Substitutions in a helical minibinder against an archaeal YbaK/aminoacyl-tRNA synthetase-associated domain protein

The target is a YbaK/aminoacyl-tRNA synthetase-associated domain-containing protein from Archaea, and the binder is a 64-residue minibinder.

Target sequence: MNNVTKQIKELLESMNFNYKLLEHEPTPTSQIAAKVRGTSESQGAKAIVLRSRGKFLICVLPGNRKIDLAKMRAVIGEKSLSMATPDEVLKATGCVVGGVPPFGNLFSIPVYLDKSMLKNDEIAFNAGVQTASIVMKSEDYVKAVKPIIEEFSMTMS

Starting binder sequence: SEEEIEDQEFLVEEDEIEIMLLMKAIMYFIKKGDKKKSKKYIKMLMEQLKKLIERAEKLAKMLR

Modelled complex:
Amino acid sequence: MNNVTKQIKELLESMNFNYKLLEHEPTPTSQIAAKVRGTSESQGAKAIVLRSRGKFLICVLPGNRKIDLAKMRAVIGEKSLSMATPDEVLKATGCVVGGVPPFGNLFSIPVYLDKSMLKNDEIAFNAGVQTASIVMKSEDYVKAVKPIIEEFSMTMS
Amino acid sequence: SEEEIEDQEFLVEEDEIEIMLLMKAIMYFIKKGDKKKSKKYIKMLMEQLKKLIERAEKLAKMLR
Repeated sequence: MNNVTKQIKELLESMNFNYKLLEHEPTPTSQIAAKVRGTSESQGAKAIVLRSRGKFLICVLPGNRKIDLAKMRAVIGEKSLSMATPDEVLKATGCVVGGVPPFGNLFSIPVYLDKSMLKNDEIAFNAGVQTASIVMKSEDYVKAVKPIIEEFSMTMS
Repeated sequence: SEEEIEDQEFLVEEDEIEIMLLMKAIMYFIKKGDKKKSKKYIKMLMEQLKKLIERAEKLAKMLR
């Protein structure tokens, strides 16, 4: 079992939160992940590692939405915003890109959760690798991670 | 504007990550002998590459 996956399971179990662990083939897109998991795209919590002024942050938003950069800059009070490189992601989280879970608290990286994620009773996400997912209650996720809840996504169009 | 250029650069970075994830999935399914999924994801990769080309062309025009 992947070390980060194990850390997530231990955290959730220590808090007595229920979750479902799914093992599956790689899911290169949110659409494919939803099909493999048997969930809607909006239930998929994608975790995107960004960099601003030398510091990392993780944005968590539904798989069928994208980051609104103007809103995200306003949320963090910074104009500088870029994708963390694959090497930066691996070093900061121990996960390869595409496998990062929305658990920045495990990496000492602040988590910003898009408010629209909370419209789902359950959320699903990559659990430290691209071949494992966790499904759990969104309210339990918020308690486990204590993210900064903001509005920073927009519809894909 | 400078902000619009930075936004296009971010979108290019996003496209590059999506392409990388598709390539990794393709290699996985080739090794498993799953020709059907390999072909499906190659088609998706080709579509994503077209998007990247279009975005790069837009960025190039904005820098002129």

Nothing here has been measured in a laboratory: the structures are computed models, and each effect was called from a structure prediction model's own score for the interface.

The first mutant combines L to Q at position 21 with Y to D at position 41. In the starting design, L21 on helix 1 packs against the target's P28 and G98, and Y41 on helix 2 packs against P28 and I32. Predicted binding is much weaker. Q21 keeps only P28, and D41 is left with a marginal contact to I32. Both changes put polar or charged groups where the target offers mostly nonpolar surface, a likely reason for the loss, though the pair cannot be separated.

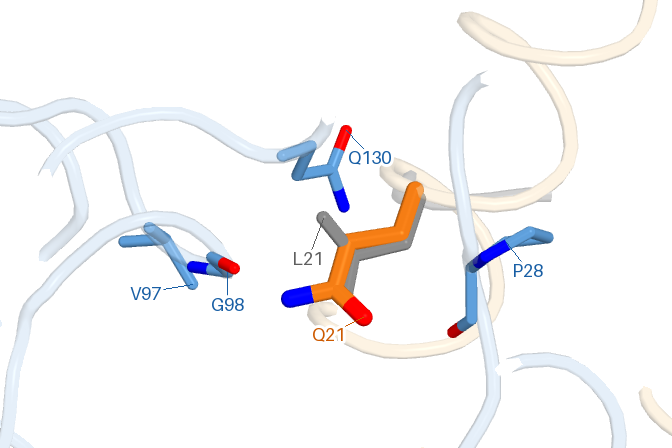
L21Q in the binder, with the old side chain in gray, the new one in orange and target residues P28, V97, G98 and Q130 in blue. Throughout, dashed lines are the polar contacts of just the one model drawn; the text goes by what most predictions agree on, which may be fewer bonds.

Position 21 changes again in the next mutant, this time L to F, together with K to R at position 37. K37, on helix 2, forms a salt bridge with the target's E25. Against the current lead, still the starting design, the pair is predicted to be damaging. F21 touches P28, G98 and also V97, and R37 keeps the salt bridge, but I17 on helix 1 loses its packing on P86. The larger ring may crowd its surroundings.

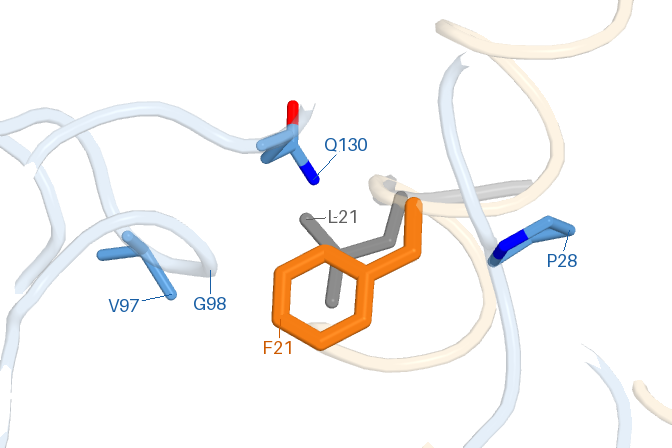
L21F in the binder, beside target residues P28, V97, G98 and Q130.

Next come E to Q at position 6 and Y to W at position 28, both on helix 1. E6 only grazes the target's R73 and K79, while Y28 packs on P26. This mutant is predicted to be advantageous and becomes the current lead. Q6 now hydrogen-bonds with R73 and, through its side chain, with the backbone of L81; W28 still packs on P26. The new hydrogen bonds are a plausible source of the gain, but the larger aromatic ring at 28 may contribute too.

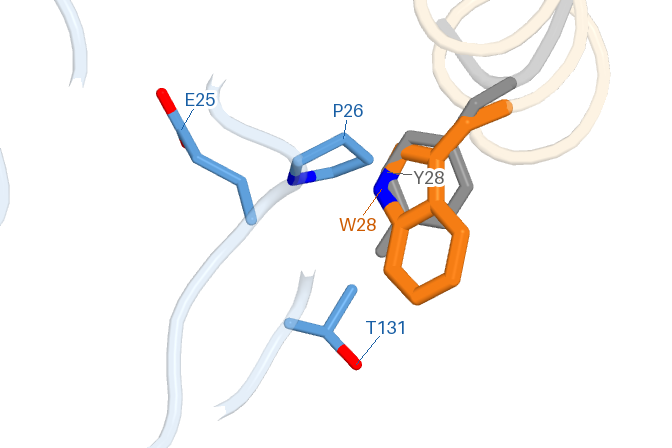
Y28W in the binder, beside target residues E25, P26 and T131.

To that lead, the next mutant adds E to S at position 13 and K to D at position 24, again on helix 1. E13 packs on the target's M83 and makes a side-chain hydrogen bond with its backbone; K24 lies loosely near V96 and V97. Predicted binding is stronger, so both substitutions are carried forward. Yet S13 retains only the packing on M83, and D24 has no steady contact. The contacts therefore do not explain the improvement, and neither substitution can claim it.

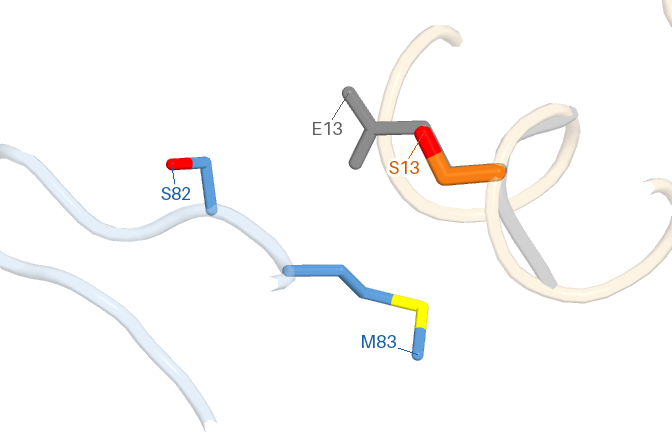
E13S in the binder, beside target residues S82 and M83.

With Q6, S13, D24 and W28 in the current lead, the next mutant takes F to Y at position 10 and L to A at position 11. F10 on helix 1 packs against L50, L69, S82 and M83; L11 has no steady contact with the target. Predicted binding is unchanged, and the lead stays. Y10 holds all four of F10's contacts, which suggests that an added hydroxyl can be accommodated on a ring of this size.

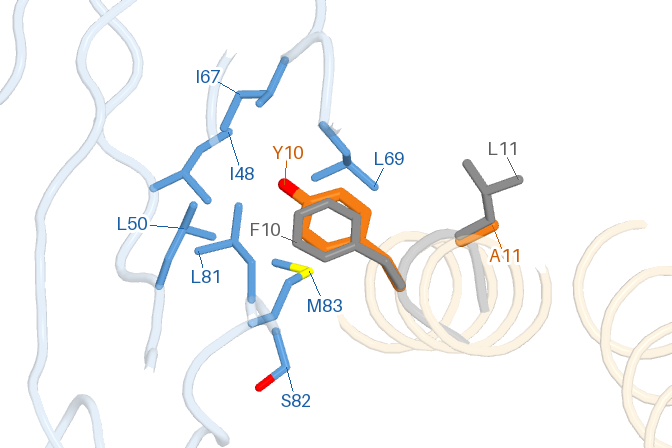
F10Y and L11A in the binder, beside target residues I48, L50, I67, L69, L81, S82 and M83.

Another mutant pairs D to N at position 34, in the loop between the helices, with K to F at position 40 on helix 2. D34 does not steadily touch the target, and K40 sits close to K35, a residue of like charge. The pair is predicted to be tolerated, without displacing the lead. N34 remains free of the target and F40 only brushes I32, so removing the like charge brings no visible benefit here.

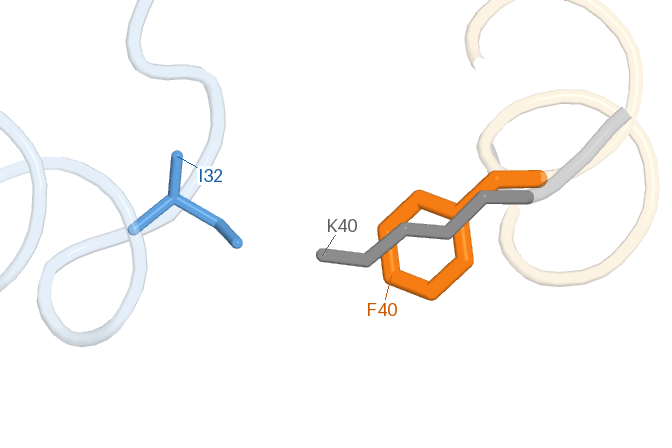
K40F in the binder, beside target residue I32.

At the start of helix 1, E3 packs on R73 and forms a salt bridge with it. The mutant here changes E to Q at position 3 and, once more, K to R at position 37, where the lysine pairs with E25. Predicted binding is essentially the same as the lead's, which is kept. Q3 still packs on R73 but loses the salt bridge, while R37 preserves its own. The remaining salt bridge from D7 to R73 may soften the loss at position 3.

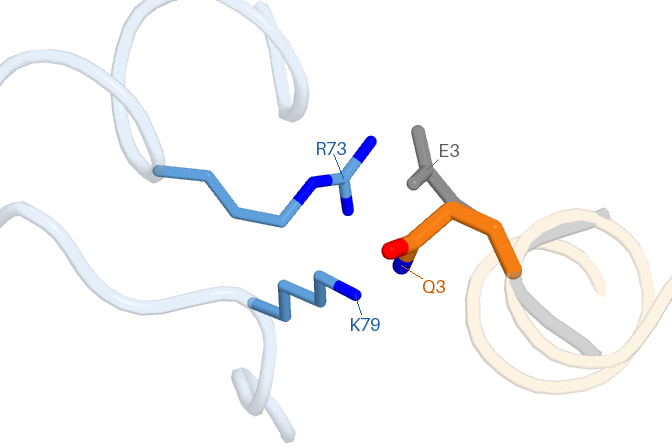
E3Q in the binder, beside target residues R73 and K79.

Further along helix 1, I17 packs on P86 and V97, and L22 packs on P28. Substituting I to A at position 17 and L to M at position 22 is predicted to be tolerated, and the lead stands. A17 retains only faint contact with M83 and V97, whereas M22 still packs on P28. Methionine is also nonpolar and of similar size, which probably helps at 22; the modelled interface seems able to spare much of I17's side chain.

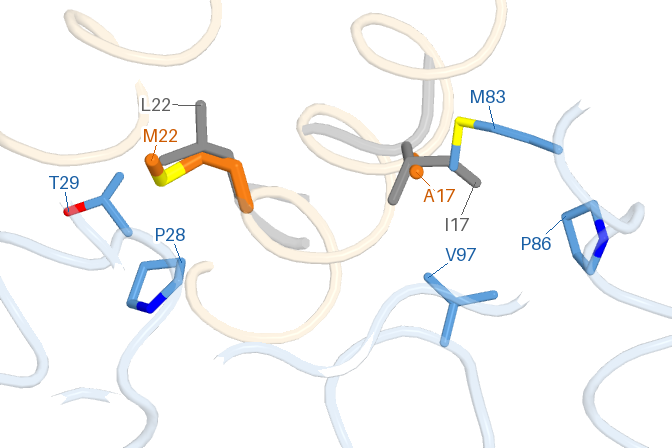
I17A and L22M in the binder, beside target residues P28, T29, M83, P86 and V97.

D7 packs on L69 and forms a salt bridge with R73, while A25 packs on P28. The next mutant changes D to Y at position 7 and A to G at position 25, both on helix 1. Predicted binding is far weaker than the lead's. Y7 packs on L69 and M154 but cannot replace the salt bridge; E3 loses its contacts with R73, Q6 loses its bond to L81, and G25 scarcely meets P26. Losing the negative charge beside R73 is a likely cause, with G25 a possible contributor.

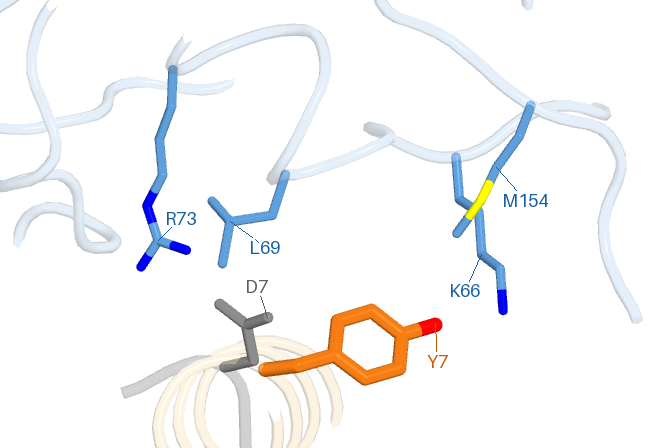
D7Y in the binder, beside target residues K66, L69, R73 and M154.

The current lead's S13 packs on M83, and M20, farther along helix 1, packs on P86. This mutant carries S to Y at position 13 and M to V at position 20. It is predicted to be strongly damaging. Y13 still packs on M83, but V20 has no steady contact, and E3 and Q6 lose contacts with R73 and L81 respectively. Either the bulk of tyrosine or the shorter side chain at 20 could be responsible.

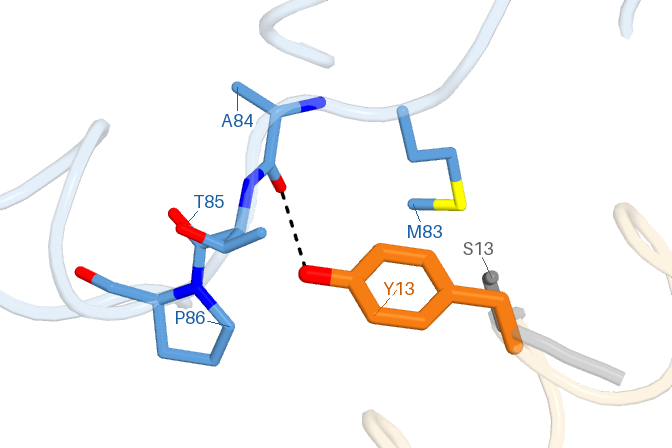
S13Y in the binder, beside target residues M83, A84, T85 and P86.

Next, Q to T at position 6 is joined by F to W at position 10. Q6 holds its hydrogen bonds with R73 and the L81 backbone, and F10 its packing on L50, L69, S82 and M83. Predicted binding is greatly reduced. T6 only skims R73; W10 adds I67 and L81 to F10's contacts, but E3 separates from R73 and D7 from L69. The shorter side chain at 6 probably costs hydrogen bonding, though the larger ring at 10 may also disturb the fit.

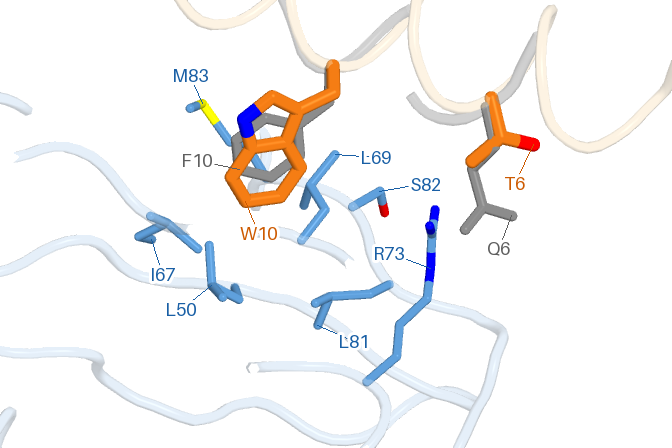
F10W and Q6T in the binder, beside target residues L50, I67, L69, R73, L81, S82 and M83.

F to W at position 10 appears again, now with S to V at position 13, while Q6 stays in place. The lead's F10 and S13 share packing on M83. Once more the mutant is predicted to be far weaker than the lead. W10 makes the same enlarged set of contacts and V13 stays on M83, yet E3 loses R73. Added bulk on this face of the helix is a reasonable suspect, and more contacts clearly do not guarantee a better prediction.

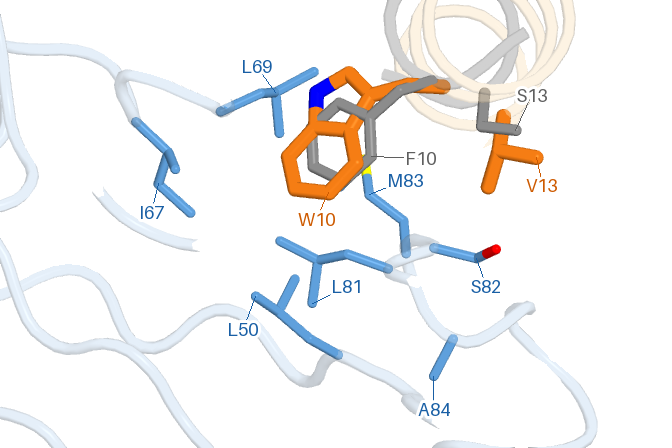
F10W and S13V in the binder, beside target residues L50, I67, L69, L81, S82, M83 and A84.

In the lead, L21 packs on P28 and V97, with A25 also on P28. The mutant swaps L to A at position 21 and A to M at position 25, moving bulk along helix 1. Predicted binding is weaker. A21 keeps V97 but not P28; M25 reaches P26, T27, P28 and Q130. Meanwhile E3 no longer packs on R73 and Q6 loses the L81 backbone. The larger side chain at 25 may shift the helix, but the loss at 21 is an equally open explanation.

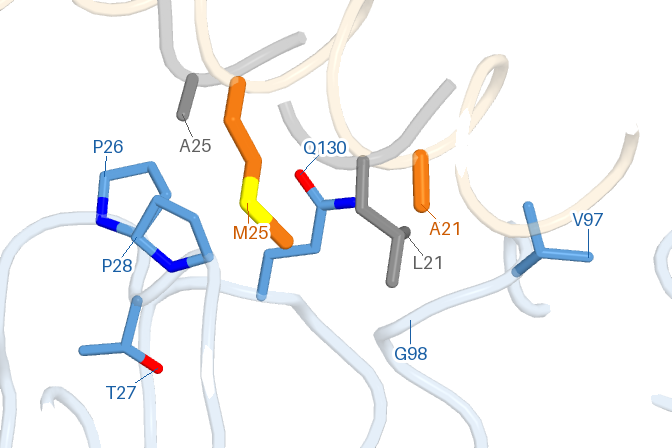
A25M and L21A in the binder, beside target residues P26, T27, P28, V97, G98 and Q130.

Two more helix 1 residues change next: E to K at position 14, where the glutamate packs on M83, and F to W at position 29, where the phenylalanine packs on E25 and P26. The effect is predicted to be neutral, and the lead remains. K14 makes only slight contact with M83, and W29 keeps E25 but not P26. Neither original contact seems critical, perhaps because both residues have modest roles in the modelled interface.

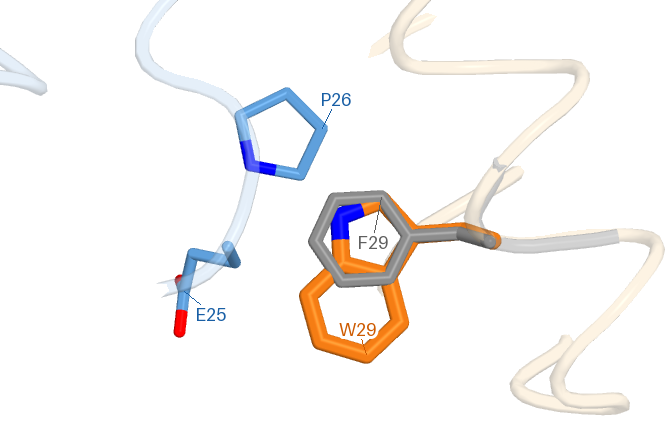
F29W in the binder, beside target residues E25 and P26.

Here F to I at position 10 accompanies S to L at position 13, with the lead's F10 on L50, L69, S82 and M83 and its S13 on M83. The pair is predicted to be damaging. I10 gains L81 but gives up L50, L13 adds T85 to M83, and E3 loses its salt bridge with R73. Replacing a flat aromatic ring with a branched aliphatic chain may weaken the packing, but the bulkier residue at 13 clouds the assignment.

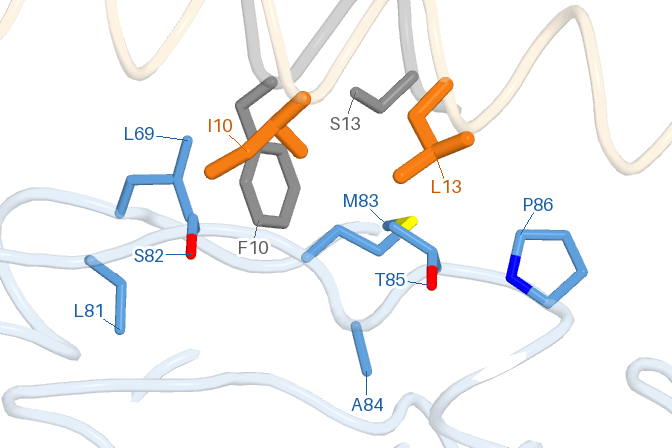
F10I and S13L in the binder, beside target residues L69, L81, S82, M83, A84, T85 and P86.

D to I at position 7 comes with I to V at position 17. D7 again starts with L69 and the salt bridge to R73, and I17 with P86 and V97. Predicted binding is reduced relative to the lead. I7 barely meets L69, V17 keeps only V97, and E3 and Q6 lose contacts as well. Since alanine at 17 was tolerated in another pair, the missing charge at 7 is the likelier cause.

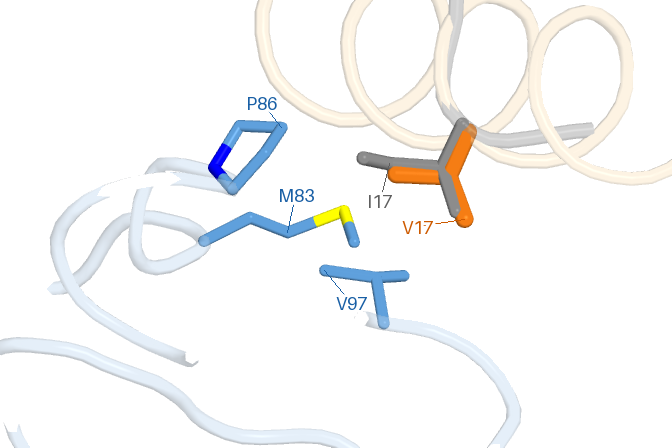
I17V in the binder, beside target residues M83, P86 and V97.

Position 7 next goes from D to R, alongside A to S at position 25. The starting contacts are D7 with L69 and R73, and A25 with P28. This mutant too is predicted to bind less well than the lead. S25 still packs on P28, but R7 hardly touches L69, and E3 loses R73 entirely. Placing a positive charge near the target's R73 probably introduces repulsion where there was attraction.

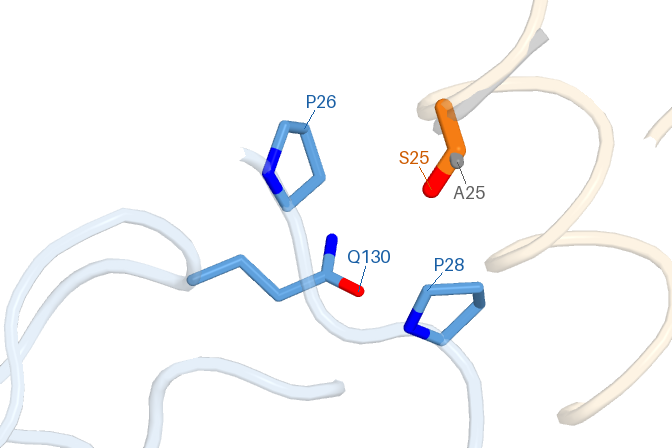
A25S in the binder, beside target residues P26, P28 and Q130.

E to M at position 14 on helix 1 is then tried with Y to V at position 41 on helix 2. E14 packs on M83; Y41 packs on P28 and I32. Predicted binding is about level with the lead, which is retained. M14 packs on I48 as well as M83, while V41 has no steady contact. The nonpolar gain at 14 may offset the loss at 41, though the pair does not prove it.

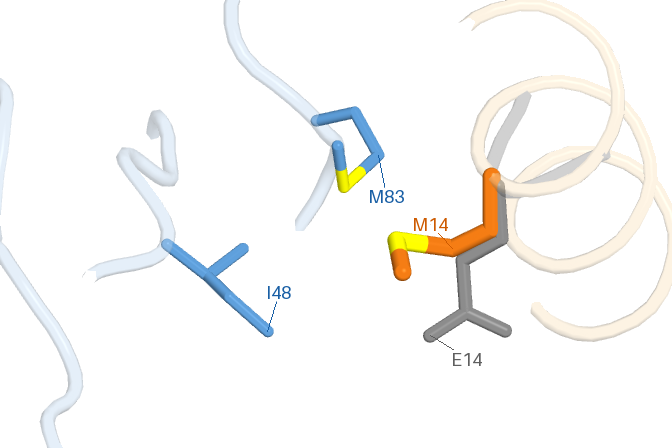
E14M in the binder, beside target residues I48 and M83.

Another mutant changes D to E at position 7 and W to L at position 28. D7 packs on L69 and pairs with R73; W28 packs on E25 and P26. Predicted binding is far weaker than the lead's. E7 keeps L69 but not the salt bridge, despite carrying the same charge, and L28 keeps only P26. The longer acid may fit less well, and losing the aromatic ring at 28 may add to the damage.

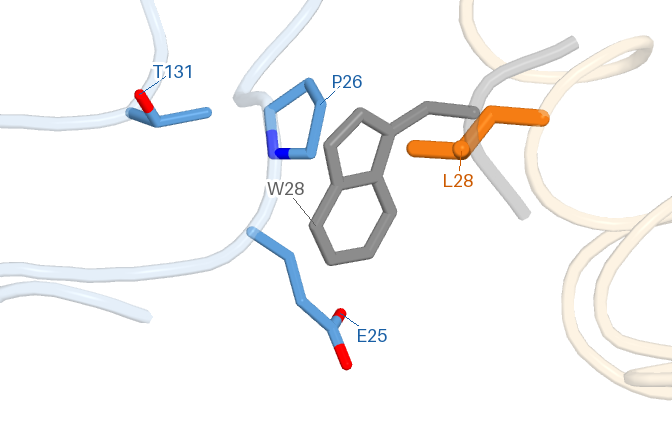
W28L in the binder, beside target residues E25, P26 and T131.

The overall best is the lead with E6Q, E13S, K24D and Y28W, predicted to bind better than the starting design: SEEEIQDQEFLVSEDEIEIMLLMDAIMWFIKKGDKKKSKKYIKMLMEQLKKLIERAEKLAKMLR

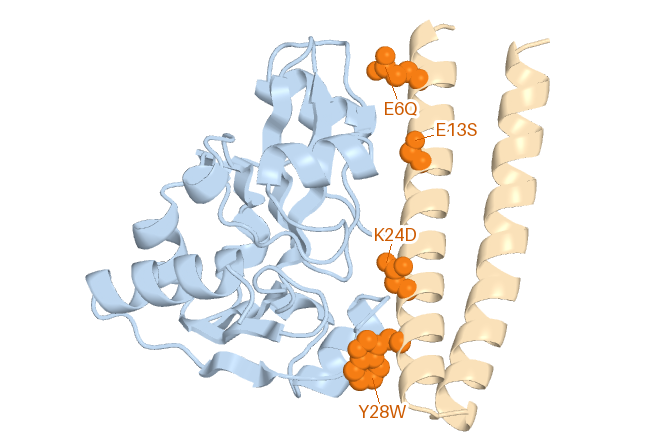
The whole final complex, with the target in pale blue, the binder in pale orange and the side chains changed from the start, Q6, S13, D24 and W28, as orange spheres.

What this target wants, as far as the predictions show, is a helix 1 that meets R73 with negative charge and the nonpolar surface around it with well-sized side chains. Aspartate is favored at 7: Y, I, R and E all appear in weaker mutants, each with a second substitution. Glutamine at 6 suits R73 and the L81 backbone, and threonine there came with a large loss, again in a pair. At 10, a phenylalanine-sized aromatic ring is favored for L50, L69 and M83; tyrosine is tolerated, whereas W and I occur only in weaker pairs.

A small residue at 13 looks prudent beside M83, since Y, V and L all accompany losses. Leucine at 21 is the safest choice against P28 and V97, with Q, F and A all in weaker mutants. Alanine at 25 is worth keeping, though its replacements were never tested apart from changes at 7 or 21. Tryptophan at 28 is favored near E25 and P26, with the same reservation about paired changes.

Other positions give more freedom: E3Q, I17A, L22M, E14K, E14M, F29W, K37R and K40F all occur in tolerated pairs. At 41, valine is tolerated, but aspartate belongs to a much weaker pair. The predictions advise against removing the acid at 7, adding bulk at 10 or 13, or placing polar groups against P28, and against judging a substitution by its number of contacts alone.